A phenylalanine on a strand, just ahead of a glycine-aspartate loop, was the landmark of this site on the target, a cupin domain-containing protein from Actinomycetes. The binder was a nanobody. All structures were modeled, so every effect on binding is a prediction rather than a measurement.

Target sequence: MPVATLSGAPEFAFGDAVFRSLAVPSRGSTRFAIWALELAPGMSGDAHSLDCEEVLVIHSGQISARIGTEEIQAGPGDAVIVPPETSLVLRNVTAEPVHATAITSAGFRATLGDTTMIPPWSL

Starting nanobody, numbered sequentially along the chain: QVQLQESGGGLVQAGGSLRVSCAASGRISSNSEIAWFRQAPGKEREFLAAMLWDVFTKYGDSVRGRFTISRDYAKNSVDLQLDGLRPEDTAVYYCAANLRPSLRFGSDDYAYWGQGTQVTVSS

A model of the two together, with the target as the first chain:
């Protein structure tokens, strides 16, 4: 039975966010890279973009984001849709953690400033 | 608390090779960004290479293909192999660390610094 458990997920920290690989190529996914995302209270991430669409499904907390030039907020049950090649800043301006699921295409590349990379939590 | 100690500097003839090592102690983990910089007299510190998550590496343009960053788990060090050395590579080589990775590779982005090790390349 192909189950990628959260308890067995590799964990990575970056920019006061925690990433836990779920349905990713190293765990048996072929088309998608999906991870659990936790944003600490008060965090403000750096601007970055992906070469693919990214969807964030919010499970708890209130996320704030700048997508391109648009400022948005989203809460539990909402989906945030980030087009390819679009600048994204994620923030948690509240006192509670944000828990979300990130959904992307396997094999995408991320760009932060002058650095383009494949994030290790997507592999 | 983080302490960084460089070693392995010295005098080498042009075309030669040298390996510098950064011994790191304290709160360093795979989520810590470890970088090498150098500084020649009268010049600003120059980014050479960085390592994060044990698998991500970034190189400065001037040294790409000649220098190699790697982790030595037995010595708990991050090493920089310097190949094809030229007299213009003469500098003090510094190890730097950031416990909260930013992928911004400027000298101002690193909070912890070693004392440096001198590399001198003779013609």

At the start, that phenylalanine, target F14, lay against nanobody W53 in CDR2 and P101 and L103 in CDR3. Nanobody R100 and R104 formed salt bridges with target D16 and D46, respectively. Each variant was made from, and compared with, the best design so far, called the baseline.

D54→G removed a CDR2 aspartate that had no stable contact with the target. The mutation was expected to enhance affinity and entered the baseline. G54 made no contact either, but nanobody N31 gained a hydrogen bond to the target E11 backbone. Nanobody R100 traded its salt bridge for contacts with target A13 and the A17 backbone, and nanobody P101 stopped packing against target F14. Glycine may have let the loop settle differently.

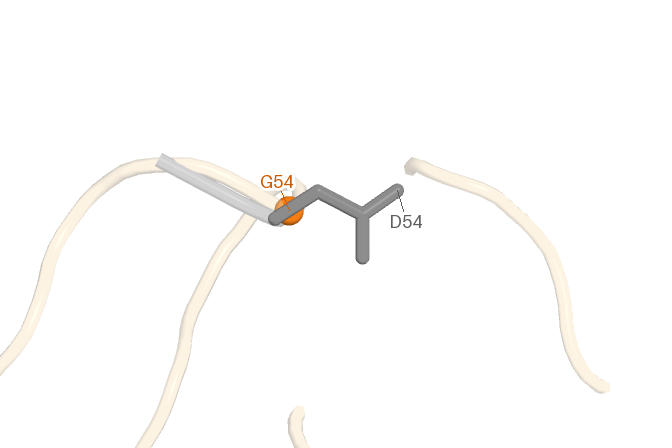
D54→G, with the old side chain gray and the new orange; target residues, blue in close-ups, were too distant to draw. The close-ups each come from a single predicted structure, whose polar contacts are dashed; the discussion ignores those that don't recur across predictions.

S30→N + W53→M + S107→E replaced two noncontacting serines, in CDR1 and CDR3, and the CDR2 tryptophan. W53 had nestled against target F12, F14, M117, P120 and W121 and hydrogen-bonded to the A13 backbone. This variant was expected to reduce affinity sharply, and no reliable binding pose emerged. Methionine probably could not replace the broad indole ring, although the serine changes may have contributed.

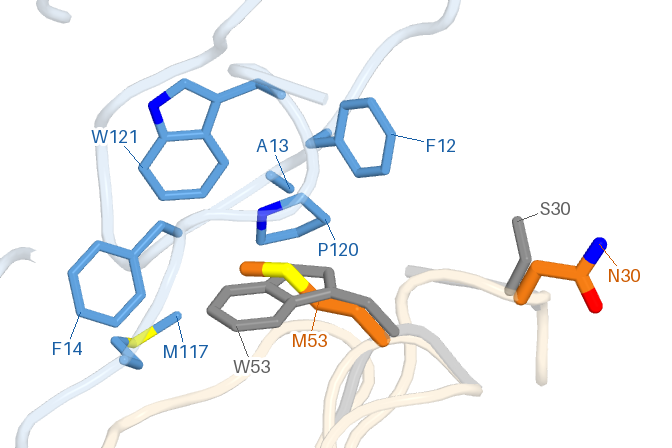
W53→M and S30→N, overlaid on the earlier pose near target F12, F14 and W121.

W53→M + R100→M + P101→M combined the same tryptophan mutation with two in CDR3. R100 had touched target A13 and bonded to the backbone of G15 and A17, while P101 shared a backbone hydrogen bond with target G15. A large reduction in affinity was expected. The nanobody could not be placed with confidence, perhaps because two loops lost their grip together.

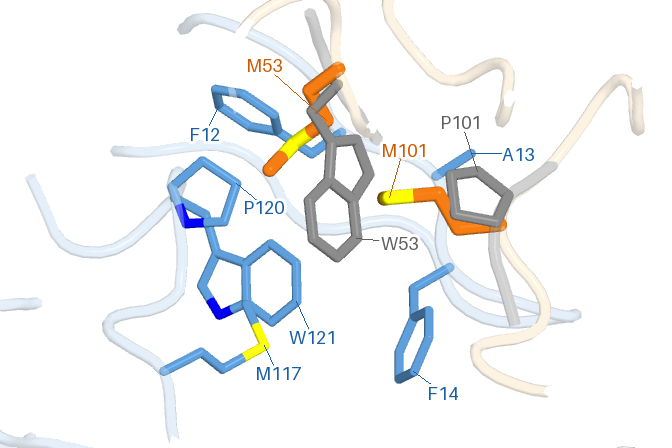
W53→M and P101→M on the earlier pose, beside target A13, F14 and M117.

S30→G trimmed a CDR1 serine with no lasting target contact. Predicted affinity was essentially unchanged, and the baseline stayed. G30 also found no partner, suggesting that the hydroxyl had contributed little.

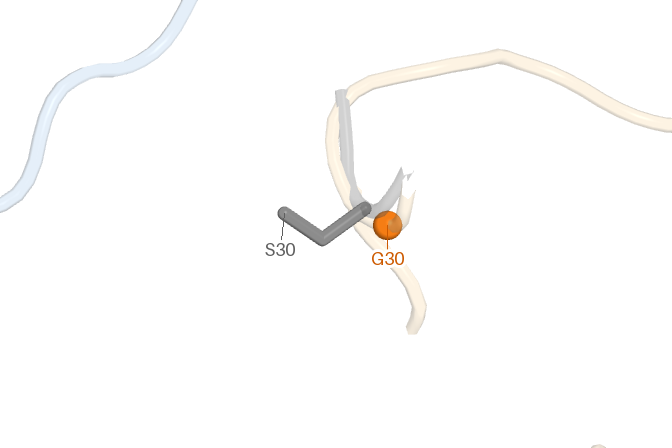
S30→G, with no target residue near enough to show.

N31→F + W53→L + R100→K altered one contact residue in each CDR. N31 had bonded to the backbone of target E11 and A13 and rested against F12 and A13. W53 had covered the hydrophobic patch, and R100 had held the loop at target G15. Affinity was expected to fall steeply, and the pose became uncertain. Phenylalanine and leucine side chains cannot form hydrogen bonds, which may have left the target's backbone without partners.

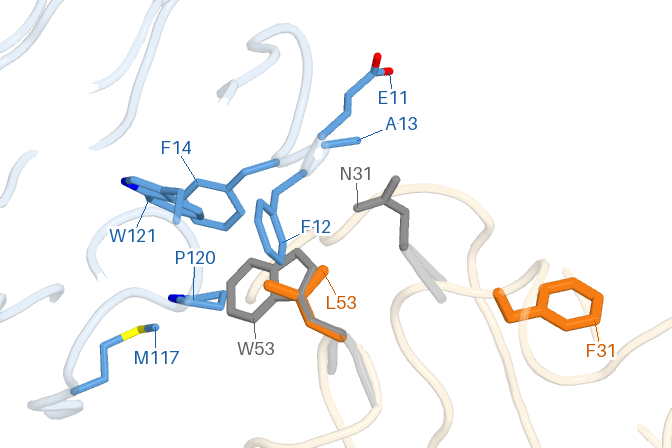
W53→L and N31→F superimposed on the earlier pose, with target E11, F12, A13 and F14.

S30→G + S32→T + S102→T changed two noncontacting CDR1 serines and a CDR3 serine that grazed target F14 and D46. Together they were expected to enhance affinity, and all three were carried forward. T102 additionally brushed target G15, while nanobody N31 lost its bond to the target E11 backbone. These contacts did not explain the gain, though branched threonines may have steadied the loops.

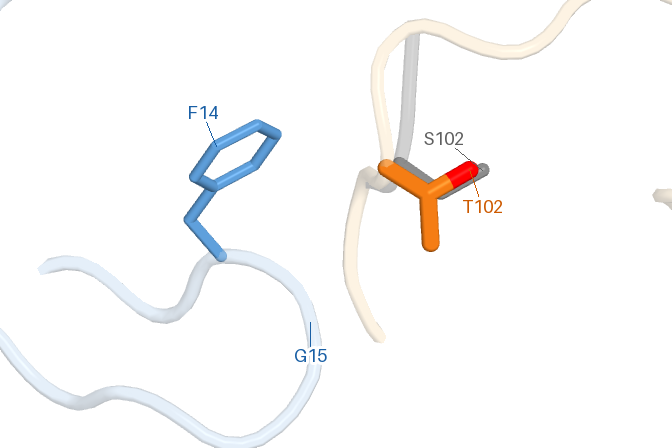
S102→T beside target F14 and G15.

W53→I + F56→Y + K58→T fell entirely within CDR2. Alongside W53 on the hydrophobic patch, F56 had leaned on target T115 and M117, and K58 had formed a salt bridge with target D114 and a hydrogen bond with T115. The set was expected to reduce affinity greatly and gave no convincing complex. Loss of the indole was again a plausible cause, but could not be separated from the other changes.

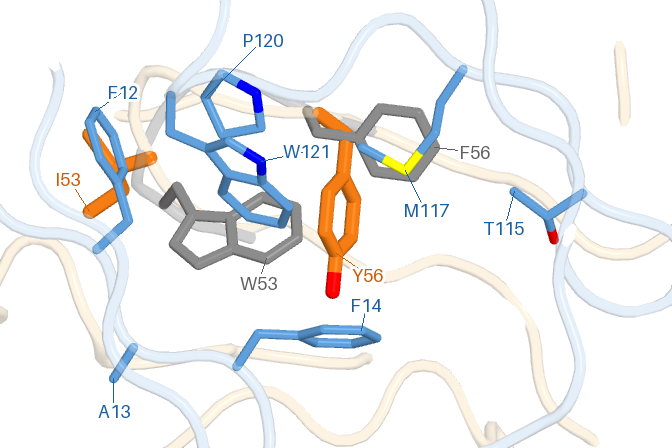
W53→I and F56→Y placed on the earlier pose, near target F14, T115, M117 and W121.

S29→T added a methyl group to a CDR1 residue that did not engage the target. No appreciable change in affinity was expected, so the serine remained. T29 likewise made no stable contact, which probably explained the tolerance.

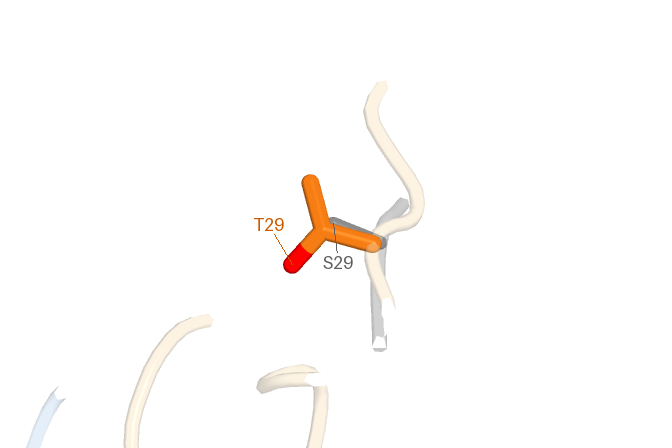
S29→T, with no target residue within drawing range.

V55→T put a hydroxyl on a CDR2 side chain that only skimmed target P120. The variant was level with the baseline in predicted affinity and was not kept. The light contact disappeared, apparently at little cost.

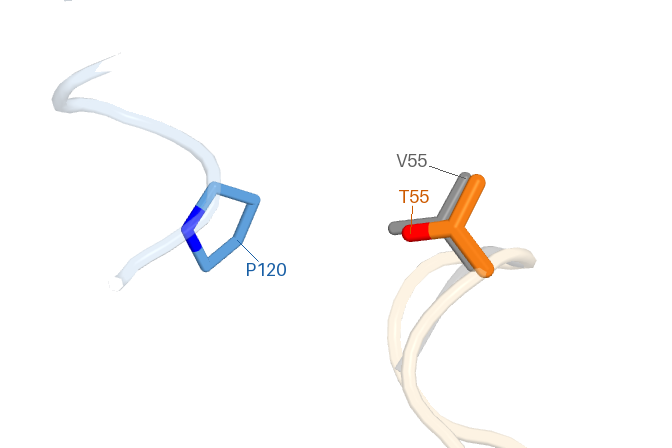
V55→T near target P120.

K58→Q + R100→N + P101→H removed two positive charges and a proline. K58 had engaged target D114 and T115, R100 had lain against target A13 and G15, and both CDR3 residues had bonded to the G15 backbone. Much weaker binding was predicted, with no dependable pose. Losing the long basic side chains, the proline's hold on loop shape, or both may have been responsible.

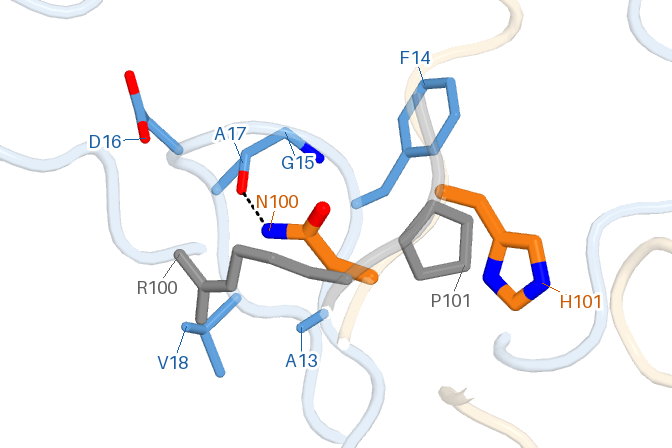
R100→N and P101→H beside the target segment from A13 to V18.

E33→A + V55→T + R104→K spanned all three CDRs. E33 had no steady partner, V55 grazed target P120, and R104 paired with target D46. This combination was expected to enhance affinity and became the baseline. A33 and K104 made no stable contacts, and T55 still grazed the proline. Elsewhere, nanobody G30 gained a backbone hydrogen bond with target A13, N31 bonded to target E11, and R100 regained its salt bridge with target D16. The latter two gave up packing against target F12 and A13, respectively. The benefit may have come from this adjusted fit, with no single mutation identifiable as its source.

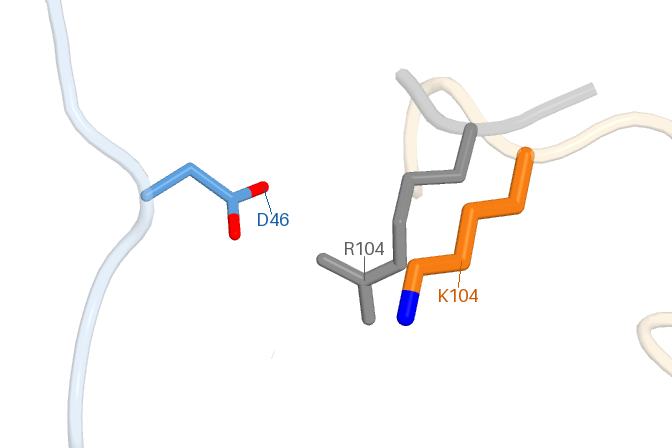
R104→K and target D46.

T55→S + R100→S + L103→R changed the light contact with target P120 and two CDR3 residues. R100 had met target G15 and D16, and L103 had sat against target F14, L112 and T115. The mutations were expected to reduce affinity severely, and modeling did not settle on a pose. Serine was probably too short to reach the aspartate, while arginine brought charge to a largely nonpolar surface.

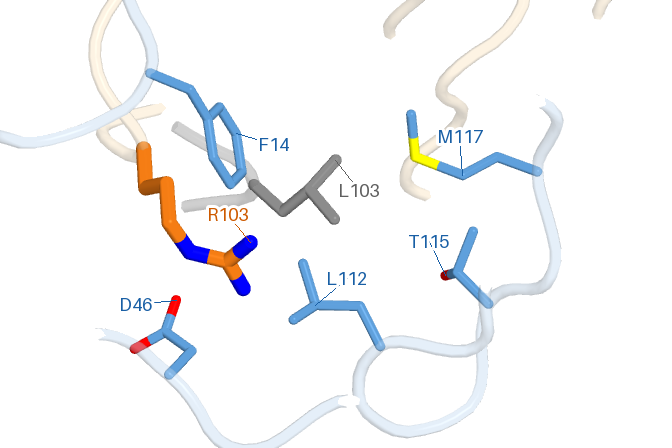
L103→R among target F14, D46, L112, T115 and M117.

K58→R + T102→L + L103→P affected a hydrogen bond to target T115, a glancing contact with target F14 and G15, and the leucine's hydrophobic packing. Expected affinity dropped far below the baseline. No trustworthy pose was found, possibly because proline both removed packing surface and constrained the CDR3 backbone.

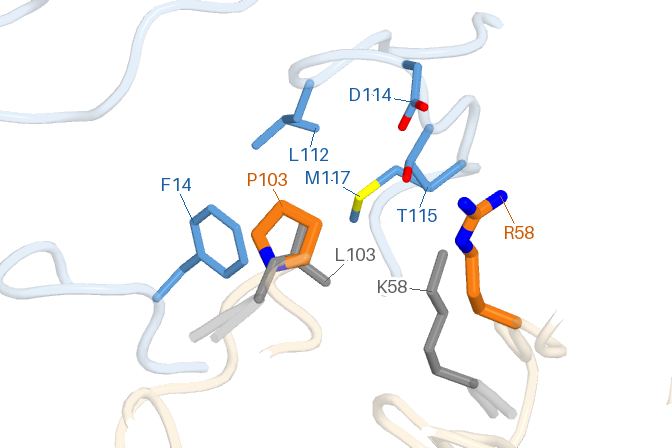
L103→P and K58→R with target F14, L112, D114 and T115.

R100→Y replaced the CDR3 arginine that lay against target G15 and paired with D16. This mutation was expected to reduce affinity greatly. Tyrosine only brushed target G15 and could not form the salt bridge. In CDR1, G30 lost its bond to target A13, and N31 shifted to target F12 and the E11 backbone. Since an earlier baseline had improved while losing the salt bridge, arginine's reach and hydrogen bonding probably mattered as well as its charge.

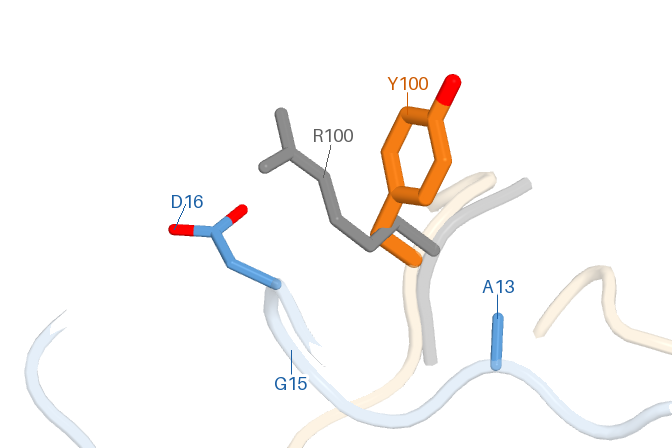
R100→Y beside target A13, G15 and D16.

G30→E + P101→L + L103→E introduced two acidic residues and removed a proline. G30 and P101 had made backbone hydrogen bonds with target A13 and G15, respectively, and L103 had contacted target F14, L112 and T115. A major loss of affinity was expected, and the binding mode was unresolved. Charge against the nonpolar patch and altered loop shapes were both plausible causes.

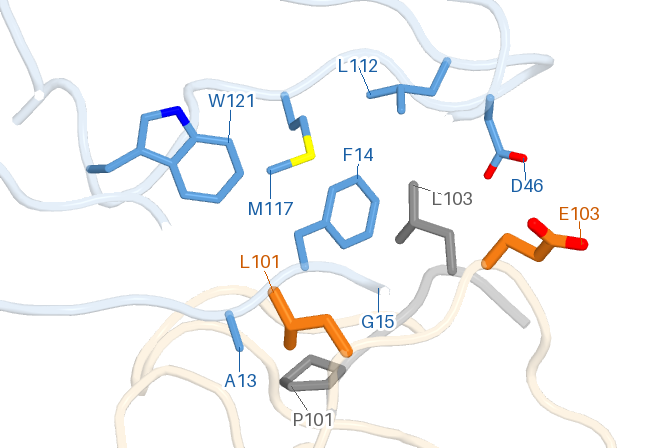
L103→E and P101→L overlaid on the earlier pose, near target F14, G15, D46 and L112.

L103→I swapped the CDR3 leucine resting on target F14, L112 and T115 for its isomer. The swap was expected to reduce affinity sharply. I103 kept the first two contacts but lost target T115, and CDR1 contacts shifted as they had with R100→Y. Branching closer to the backbone probably spoiled the fit, suggesting that hydrophobicity alone was insufficient here.

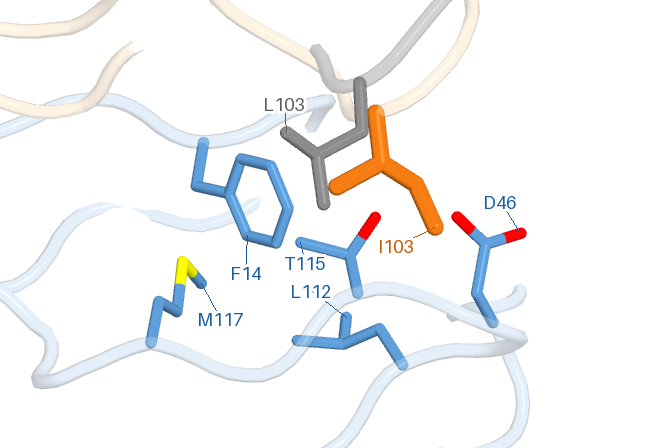
L103→I among target F14, D46, L112, T115 and M117.

The best design overall carried S30→G + S32→T + E33→A + D54→G + V55→T + S102→T + R104→K. These mutations were expected to enhance affinity greatly over the start, and the interface was modeled with confidence.

Final sequence: QVQLQESGGGLVQAGGSLRVSCAASGRISGNTAIAWFRQAPGKEREFLAAMLWGTFTKYGDSVRGRFTISRDYAKNSVDLQLDGLRPEDTAVYYCAANLRPTLKFGSDDYAYWGQGTQVTVSS

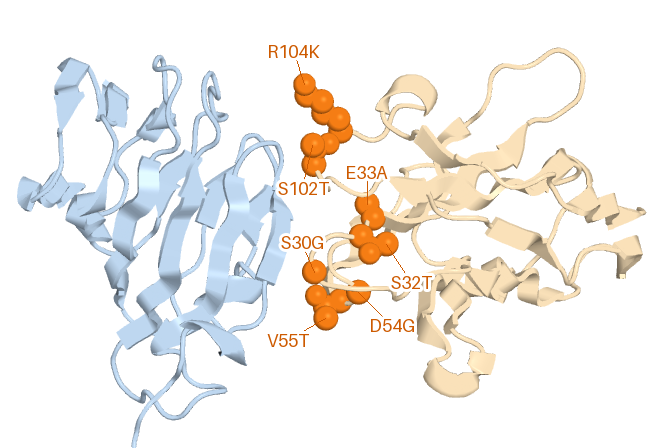
The final complex, with the target pale blue, the nanobody pale orange and side chains that differ from the start as orange spheres.

The predictions favored a binder that covered the hydrophobic surface around target F14 while hydrogen-bonding to the neighboring backbone. On the nanobody, the clearest preferences were arginine at 100, reaching target G15 and D16, and leucine at 103, fitting target F14, L112 and T115. Tryptophan at 53 and proline at 101 also appeared important, although neither was mutated alone. Nanobody G30 and N31 added hydrogen bonds along the target strand, F56 covered target M117, and K58 bonded to target T115. Predicted gains came from small or conservative replacements around this core, including the removal of two acidic side chains. The predictions disfavored variants with an aliphatic residue at 53, a replacement for R100 or P101, or charge, proline or different branching at 103.